# Side-chain replacements in a nanobody against an anti-sigma factor antagonist

The site on the anti-sigma factor antagonist from Ichthyocystis posed a mixed chemical problem. Nonpolar side chains lay among serines, charged groups and loop backbone, so a binder had to cover greasy surface without stripping water from polar groups and leaving them unpaired.

Target sequence: MGWTEGIEDGAYVVHLSDRLDGASASDFERVVTLVADGNHTKVILDMSDLMYISSAGLRVILLLGKKVRSMKGVLVLAALSNMVHEIFDVSGFLSLFPIANNLEEAKKICSDDGE

Starting nanobody (VHH): QVQLVESGGGLVQAGGSLRLSCAASGSIEDALKMGWYRQAPGKQRELVAAIAVFGKIDYADSVKGRFTISRDNAKNTVYLQMNSLKPGDTAVYYCNLLLLRPDGTVDYWGQGTQVTVSS

In silico complex, binder last:
């Protein structure tokens, strides 16, 4: 299991760990369903424990972002490691979502967008 | 193992145009970035243009406005349209693919195609 989820300060927070690749990326697609079914419009991916992400992982996060945007919500990516940040940079992914340095900053972004 | 094959090089007069193609032996959907580098005799290999998997494009300053990179995922091919060519564009042009693997990233390179721009 490469992720956990819950409500924190009004935001749906998903905590990623270890690797988001192959099989774990397929399992992560369940988050898209959970977000849709729960009508979560303020979504944070906490990447503080994420060590690696594959192209399959990038694609599933893009899918999640498109779903959240279709619900007029916001998806914030938080606490990227240097490795994950580099993958996002070279792939052209950084400009697609708000990036926060840590979970608390991400929560503030979600609160401001809700104004 | 991915094989990259460049084509479309040749001799052209200054001011002319060429279109380079790079065909990959497999799907380029998993490539983080594909691009073109060039190397003139006695010089270091330099980036010409790169296109990232999510659409970000980077060009060397010396080719901005004259060269256009694009890709066709269905054909596993990346293109470089080169307009308003100058003698200084003379070089061997190499296709590059940066591929994500489970244990990191790996670069693949083509064999190169010669572009010669006569004055």
């Amino acid at each position: 299991m490469g992720w956990t989820e819950g409500i924190e300060d009004g935001a749906y927070v998903v905590h990623l760990s270890d690797r988001l690749d192959g099989a774990s990326a397929s399992d992560f697609e369940r988050v898209v369903t959970l977000v849709a079914d729960g009508n979560h419009t303020k979504v944070i991916l906490d990447m503080s424990d994420l060590m690696y992400i594959s192209s399959a992982g990038l694609r599933v996060i893009l899918l999640l972002g498109k779903k959240v945007r279709s619900m007029k919500g916001v998806l914030v990516l938080a606490a990227l490691s240097n490795m994950v940040h580099e993958i996002f940079d070279v792939s052209g992914f950084l400009s697609l979502f708000p990036i926060a340095n840590n979970l608390e900053e991400a929560k503030k972004i979600c609160s401001d967008d809700g104004e | 193992q991915v094989q990259l094959v460049e084509s479309g090089g040749g001799l052209v007069q200054a001011g002319g145009s060429l279109r380079l193609s790079c065909a990959a032996s497999g799907s380029i959907e998993d490539a983080l970035k594909m691009g073109w580098y060039r190397q003139a005799p006695g010089k270091q290999r330099e980036l010409v243009a790169a296109i990232a998997v999510f659409g970000k494009i980077d060009y060397a300053d010396s080719v901005k406005g004259r060269f256009t990179i694009s890709r066709d995922n269905a054909k596993n091919t990346v293109y470089l349209q080169m307009n308003s060519l100058k003698p200084g564009d003379t070089a061997v042009y190499y296709c590059n693919l940066l591929l994500l693997r489970p244990d990191g990233t790996v670069d693949y390179w083509g064999q190169g195609t010669q572009v010669t721009v006569s004055s």

Every structure and every change in binding described here was computed, and none was measured. A script made the replacements, each time in the best nanobody so far, called the parent. Residues are numbered sequentially along each chain, not by an antibody scheme.

## 1. K33S and P102S

Serine replaced the binder's Lys33 in CDR1 and Pro102 in CDR3. Their contacts were unknown, because the model could not reliably place the starting nanobody on the target. The design came out behind in the prediction. It too lacked a dependable pose, leaving the loss unexplained.

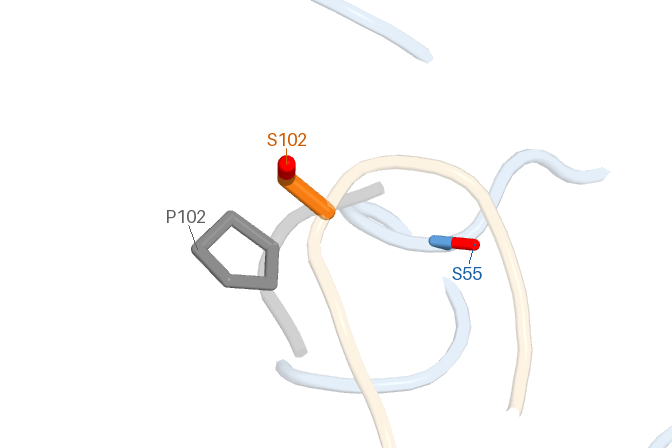
P102S near target Ser55, with the old binder laid onto the new pose, the old side chain gray, the new one orange and the target's residues blue. These views use one predicted model apiece and draw its polar contacts as dashes; the text follows the consensus of the predictions, so the two can differ.

## 2. L32F and P102A

Binder Leu32 in CDR1 became a bulkier phenylalanine and Pro102 a more flexible alanine, with neither old residue having known partners. By the model, this design was less likely to bind. Its placement remained uncertain, and the two effects could not be separated.

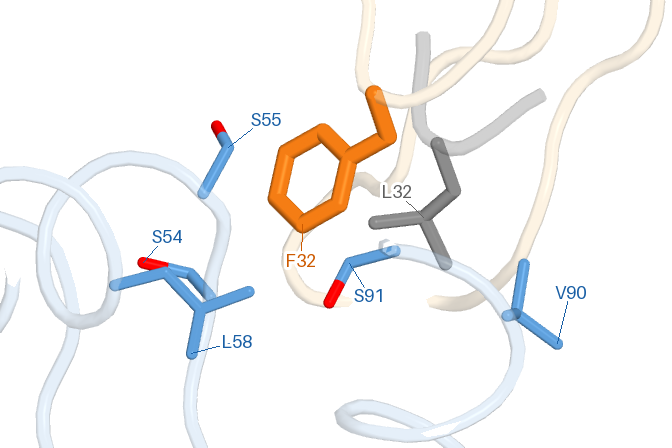
L32F with target Ser54, Ser55, Leu58, Val90 and Ser91.

## 3. A52V

A branched valine replaced binder Ala52 in CDR2, whose contacts were also undefined. The prediction put the design behind the parent, and no trustworthy pose emerged to show why.

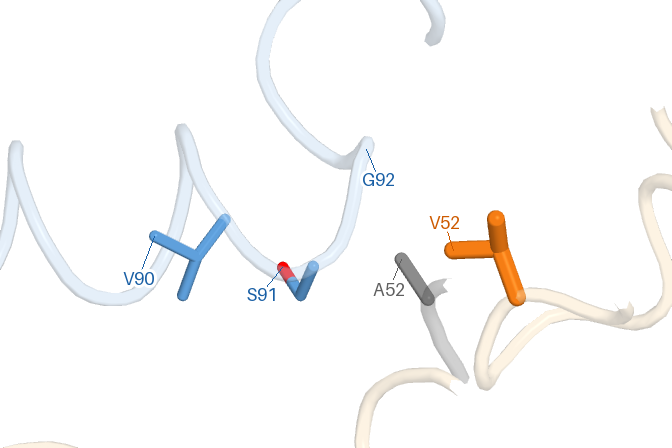
A52V with target Val90, Ser91 and Gly92.

## 4. K33I

Binder Lys33, still without an assigned partner, became a nonpolar isoleucine. The model judged binding less likely and again settled on no pose. Both serine and isoleucine had removed this positive charge, so the charge may have mattered, although no contacts supported the idea.

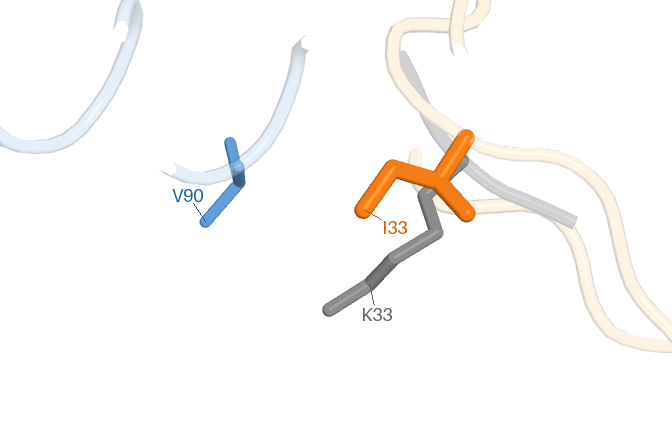
K33I with target Val90.

## 5. L32V and L100F

Binder Leu32 shrank to valine and Leu100 in CDR3 grew to phenylalanine. Neither leucine had established contacts. The design came out about level in the prediction, and the starting sequence remained the parent.

Contacts could nevertheless be assigned. Val32 lay against target Val90 and Ser91, while Phe100 covered target Met83, Glu86, Ile87 and Val90 and hydrogen-bonded through its backbone to target Tyr52. These plausible contacts brought no clear predicted gain.

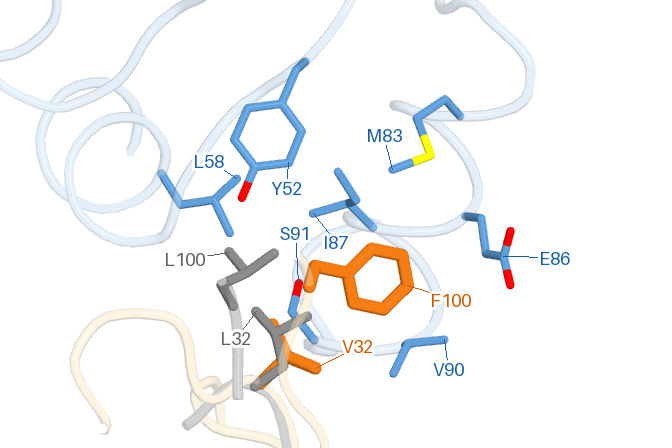
L100F and L32V with target Tyr52, Met83, Glu86, Ile87, Val90 and Ser91.

## 6. F54Y

This replacement added a hydroxyl to binder Phe54 in CDR2, which had no defined contacts in the parent. The design came out ahead in the prediction, and F54Y was carried forward.

Tyr54 nestled against target Leu58, Leu62, Ser91, Gly92, Phe93 and Leu96, and its backbone hydrogen-bonded to that of Ser91. An aromatic ring suits such a largely nonpolar patch. Phenylalanine has the same ring, however, and no hydrogen bond to the hydroxyl was identified, so the contacts did not fully explain the gain.

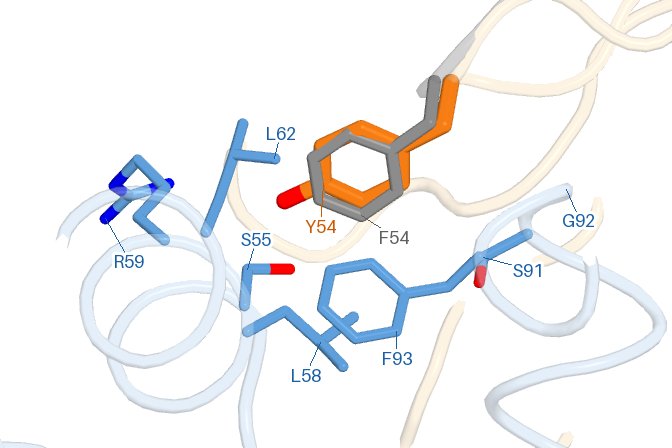
F54Y with target Leu58, Leu62, Ser91, Gly92 and Phe93.

## 7. V53I

Binder Val53 in CDR2, which rested on target Ser91, was lengthened by one carbon. The resulting nanobody was less likely to bind, by the model, and could no longer be placed reliably. The loop may have had little spare room beside Ser91.

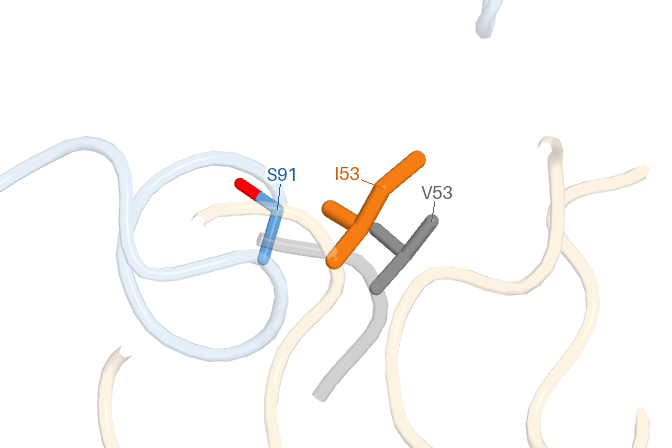
V53I with target Ser91.

## 8. Y54L and R101E

Leucine replaced binder Tyr54, which covered the patch around target Leu58 and Phe93. Glutamate reversed the charge of Arg101 in CDR3, which only grazed target Tyr52. The design fell far behind in the prediction, with no dependable pose. Losing the ring's broad contact was a plausible cause, but the charge reversal could also have contributed.

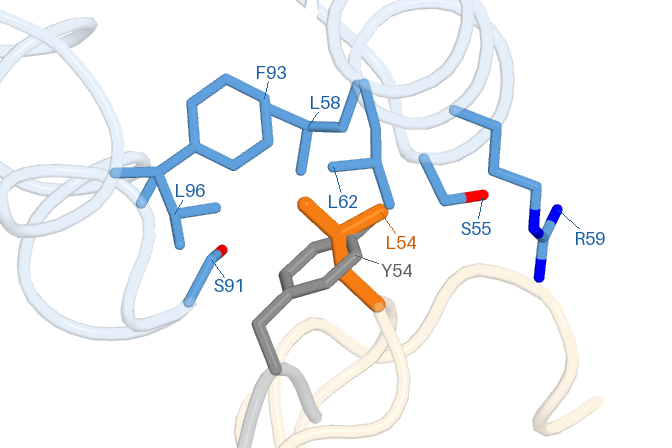
Y54L with target Leu58, Leu62, Ser91, Phe93 and Leu96.

## 9. K33R and L100N

Binder Lys33, in marginal contact with target Val90, became arginine. Leu100, which lay against target Tyr52, Ser54 and Ile87, became asparagine. By the model, the design was more likely to bind, and it became the parent.

Arg33 still only brushed Val90. Asn100 kept contact with target Tyr52 and Ile87 and added a hydrogen bond to the backbone of target Ile53, while binder Pro102 newly met target Arg19 and Tyr52. An amide can pair with loop backbone as leucine cannot, which may explain the gain, although neither replacement was tested alone.

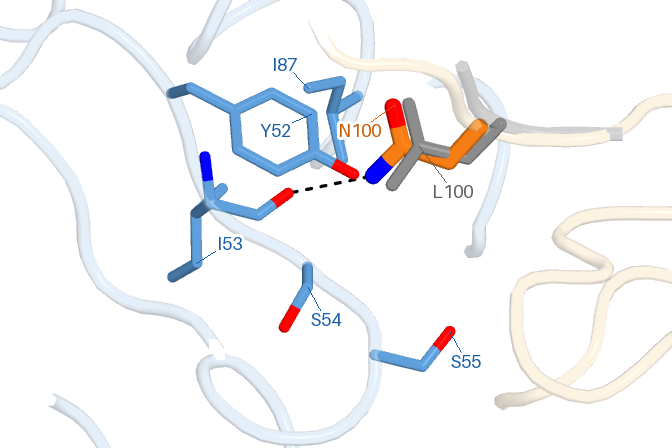
L100N with target Tyr52, Ile53, Ser54, Ser55 and Ile87.

## 10. A52E

Glutamate replaced binder Ala52, which sat against target Ser91. The model found this design far less likely to bind and gave it no reliable placement. Together with the earlier valine result, this suggested a position with room only for a small side chain, where burying a charge could add a further cost.

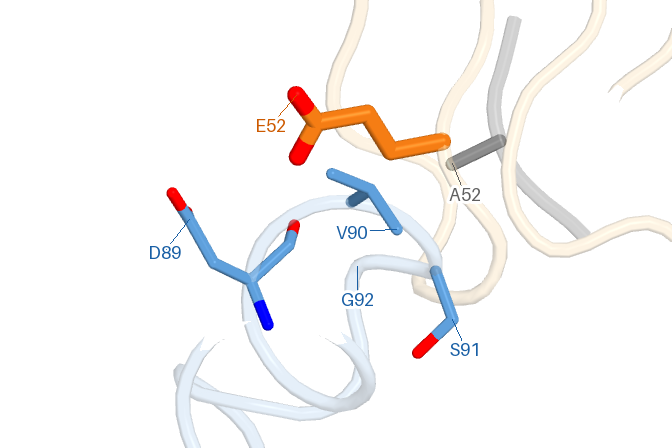
A52E, laid onto the earlier design's pose, with target Asp89, Val90, Ser91 and Gly92.

## 11. D103V

Binder Asp103 in CDR3, which scarcely reached target Met83, became valine. In the prediction, the design came out behind.

Valine made no better contact with the methionine. Elsewhere, binder Lys56 lost its salt bridge to target Asp89, and binder Pro102 lost contact with target Arg19. Aspartate may therefore have helped indirectly, by shaping the CDR3 loop.

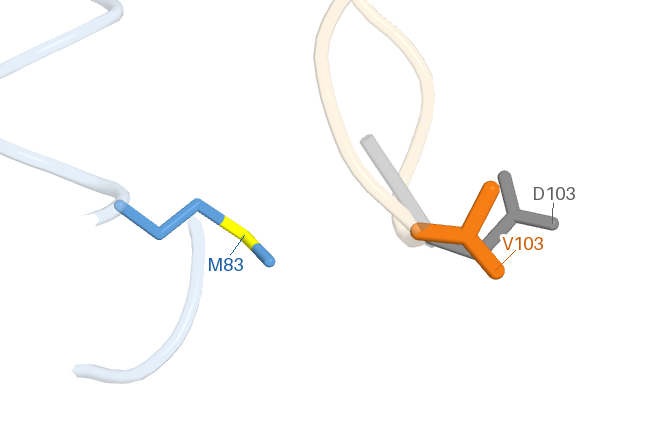
D103V with target Met83.

## 12. L32I and Y54F

Binder Leu32, against target Val90 and Ser91, became isoleucine. Tyr54, then touching target Leu58, Ser91, Gly92, Phe93 and Leu96, reverted to phenylalanine. The pair made binding less likely, by the model.

Ile32 kept the same partners. Phe54 retained the backbone hydrogen bond to target Ser91 but exchanged contact with target Leu96 for Leu62. This agreed with the earlier preference for tyrosine, though L32I may have shared in the loss.

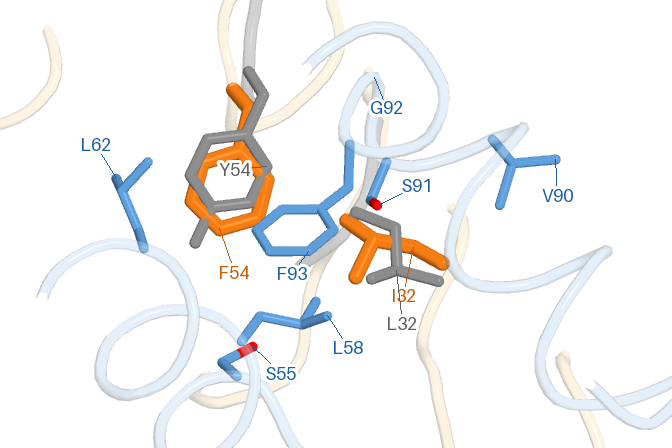
Y54F and L32I with target Leu58, Leu62, Val90, Ser91, Gly92 and Phe93.

## 13. P102D and T105L

In CDR3, aspartate replaced Pro102, which lay against target Arg19 and Tyr52, and leucine replaced Thr105, which skimmed target Glu86. The prediction placed this design ahead, and both replacements were kept.

Asp102 hydrogen-bonded to target Ser54, to the backbone of target Gly22 and, through its own backbone, to target Arg19. It also pressed against the like-charged target Asp21. Leu105 settled on target Ile87. Elsewhere, binder Lys56 gained a hydrogen bond to the backbone of target Asp89, and binder Asp30 and Asn100 gained packing with target Ser55 and Ser54, respectively. Binder Glu29 and Asp30 lost hydrogen bonds to Ser55, and binder Leu32 left target Val90. The new polar and nonpolar contacts probably outweighed these losses and any repulsion, but the credit could not be divided.

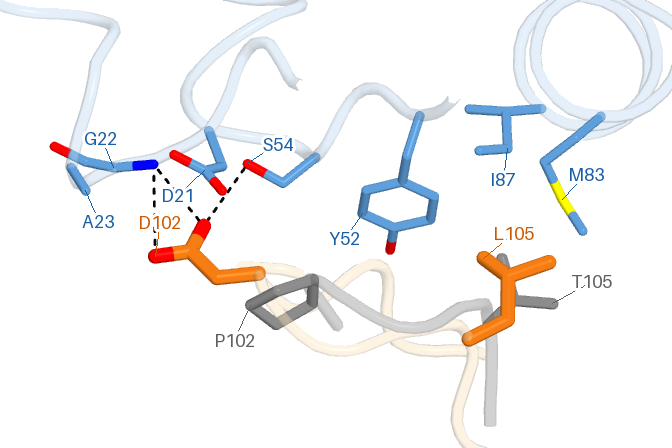
P102D and T105L with target Asp21, Gly22, Tyr52, Ser54 and Ile87, the old binder laid onto the new pose.

## 14. G55A and R101M

Binder Gly55 in CDR2, in slight contact with target Ser91, became alanine. Arg101, whose backbone hydrogen-bonded to target Tyr52, became methionine. This design came out behind the parent in the prediction.

Met101 preserved the backbone bond, and Ala55 had no consistent target partner. Such small contact changes explained little, although glycine's backbone freedom or arginine's charge might have mattered.

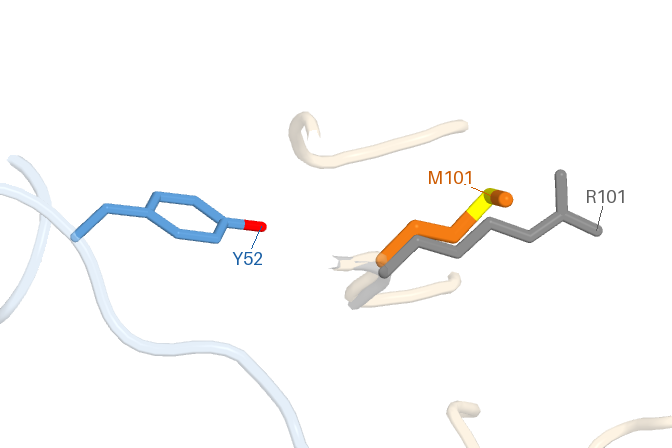
R101M with target Tyr52.

## 15. L105F

An aromatic ring replaced the side chain of binder Leu105, which rested on target Ile87. By the model, the design was less likely to bind.

Phe105 still met Ile87, and binder Arg33 gained contact with target Val90. However, binder Lys56 lost contact with target Gly92, and binder Asn100 lost its hydrogen bond to the backbone of target Ile53. The larger ring may have nudged the nanobody away from these partners.

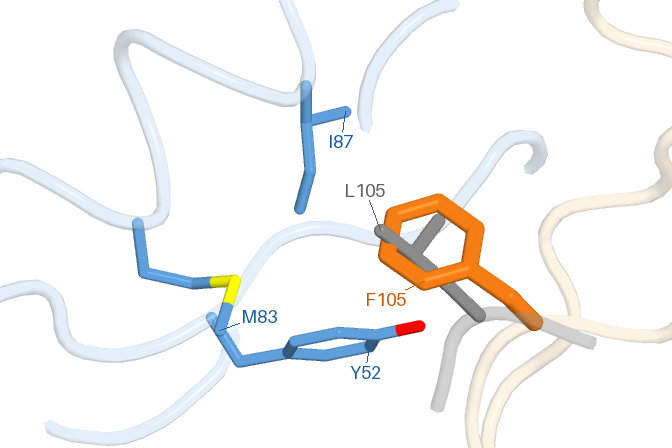
L105F with target Tyr52, Met83 and Ile87.

## 16. A52V and L105I

Binder Ala52, against target Ser91, became valine, and Leu105, against target Ile87, became isoleucine. The design came out far behind in the prediction and had no reliable pose. Crowding at position 52 would fit both earlier replacements there, but the effect of L105I was not isolated.

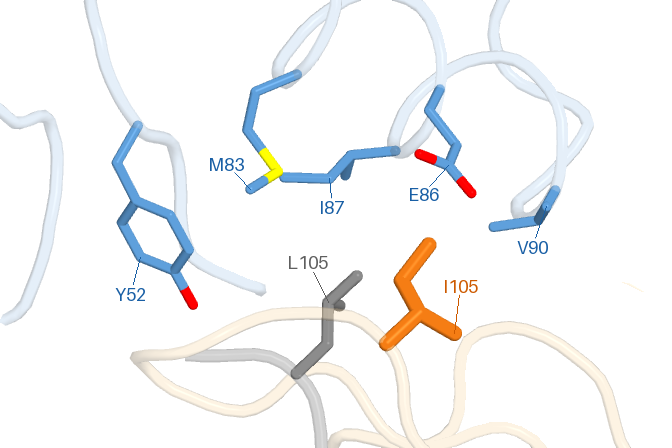
L105I with target Tyr52, Met83, Glu86, Ile87 and Val90.

## The resulting nanobody

Design 13 was the best overall, carrying K33R, F54Y, L100N, P102D and T105L. By the model, it was far more likely to bind than the starting nanobody, and its interface was predicted with confidence.

Final sequence: QVQLVESGGGLVQAGGSLRLSCAASGSIEDALRMGWYRQAPGKQRELVAAIAVYGKIDYADSVKGRFTISRDNAKNTVYLQMNSLKPGDTAVYYCNLLLNRDDGLVDYWGQGTQVTVSS

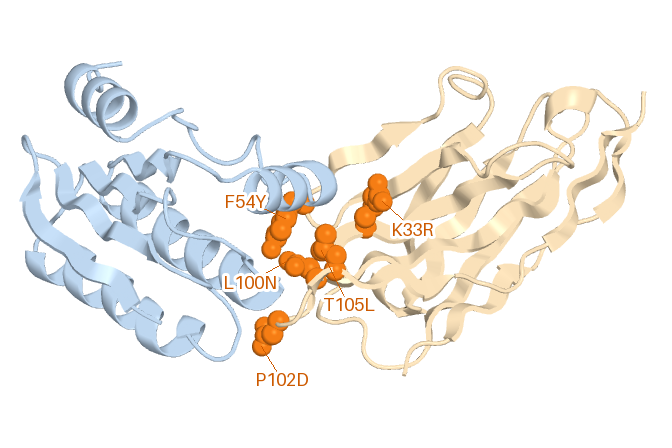
The whole final complex, with the target pale blue, the binder pale orange and the side chains that differ from the start as orange spheres.

## What this target wants from a binder

In CDR2, the predictions favored tyrosine at binder position 54, covering the nonpolar patch of target Leu58, Leu62, Phe93 and Leu96. This was the only gain traced to a single replacement. Beside it, they favored compact Ala52 and Val53 against target Ser91. Binder Lys56 and Asp30 formed modelled salt bridges with target Asp89 and Arg59, respectively, although neither was varied.

In CDR3, the favored design offered hydrogen-bonding side chains to the target's backbone and hydroxyls, with Asn100 along target Tyr52 to Ser55 and Asp102 at target Gly22 and Ser54. It also placed a nonpolar Leu105 on target Ile87. Each arrived in a paired replacement, so their separate contributions remained uncertain.

The predictions argued against larger side chains at binder positions 52 and 53, phenylalanine at 105, valine at 103 and loss of the positive side chain at 33. Less directly, because the replacements came in pairs, they also favored keeping Gly55 and Arg101.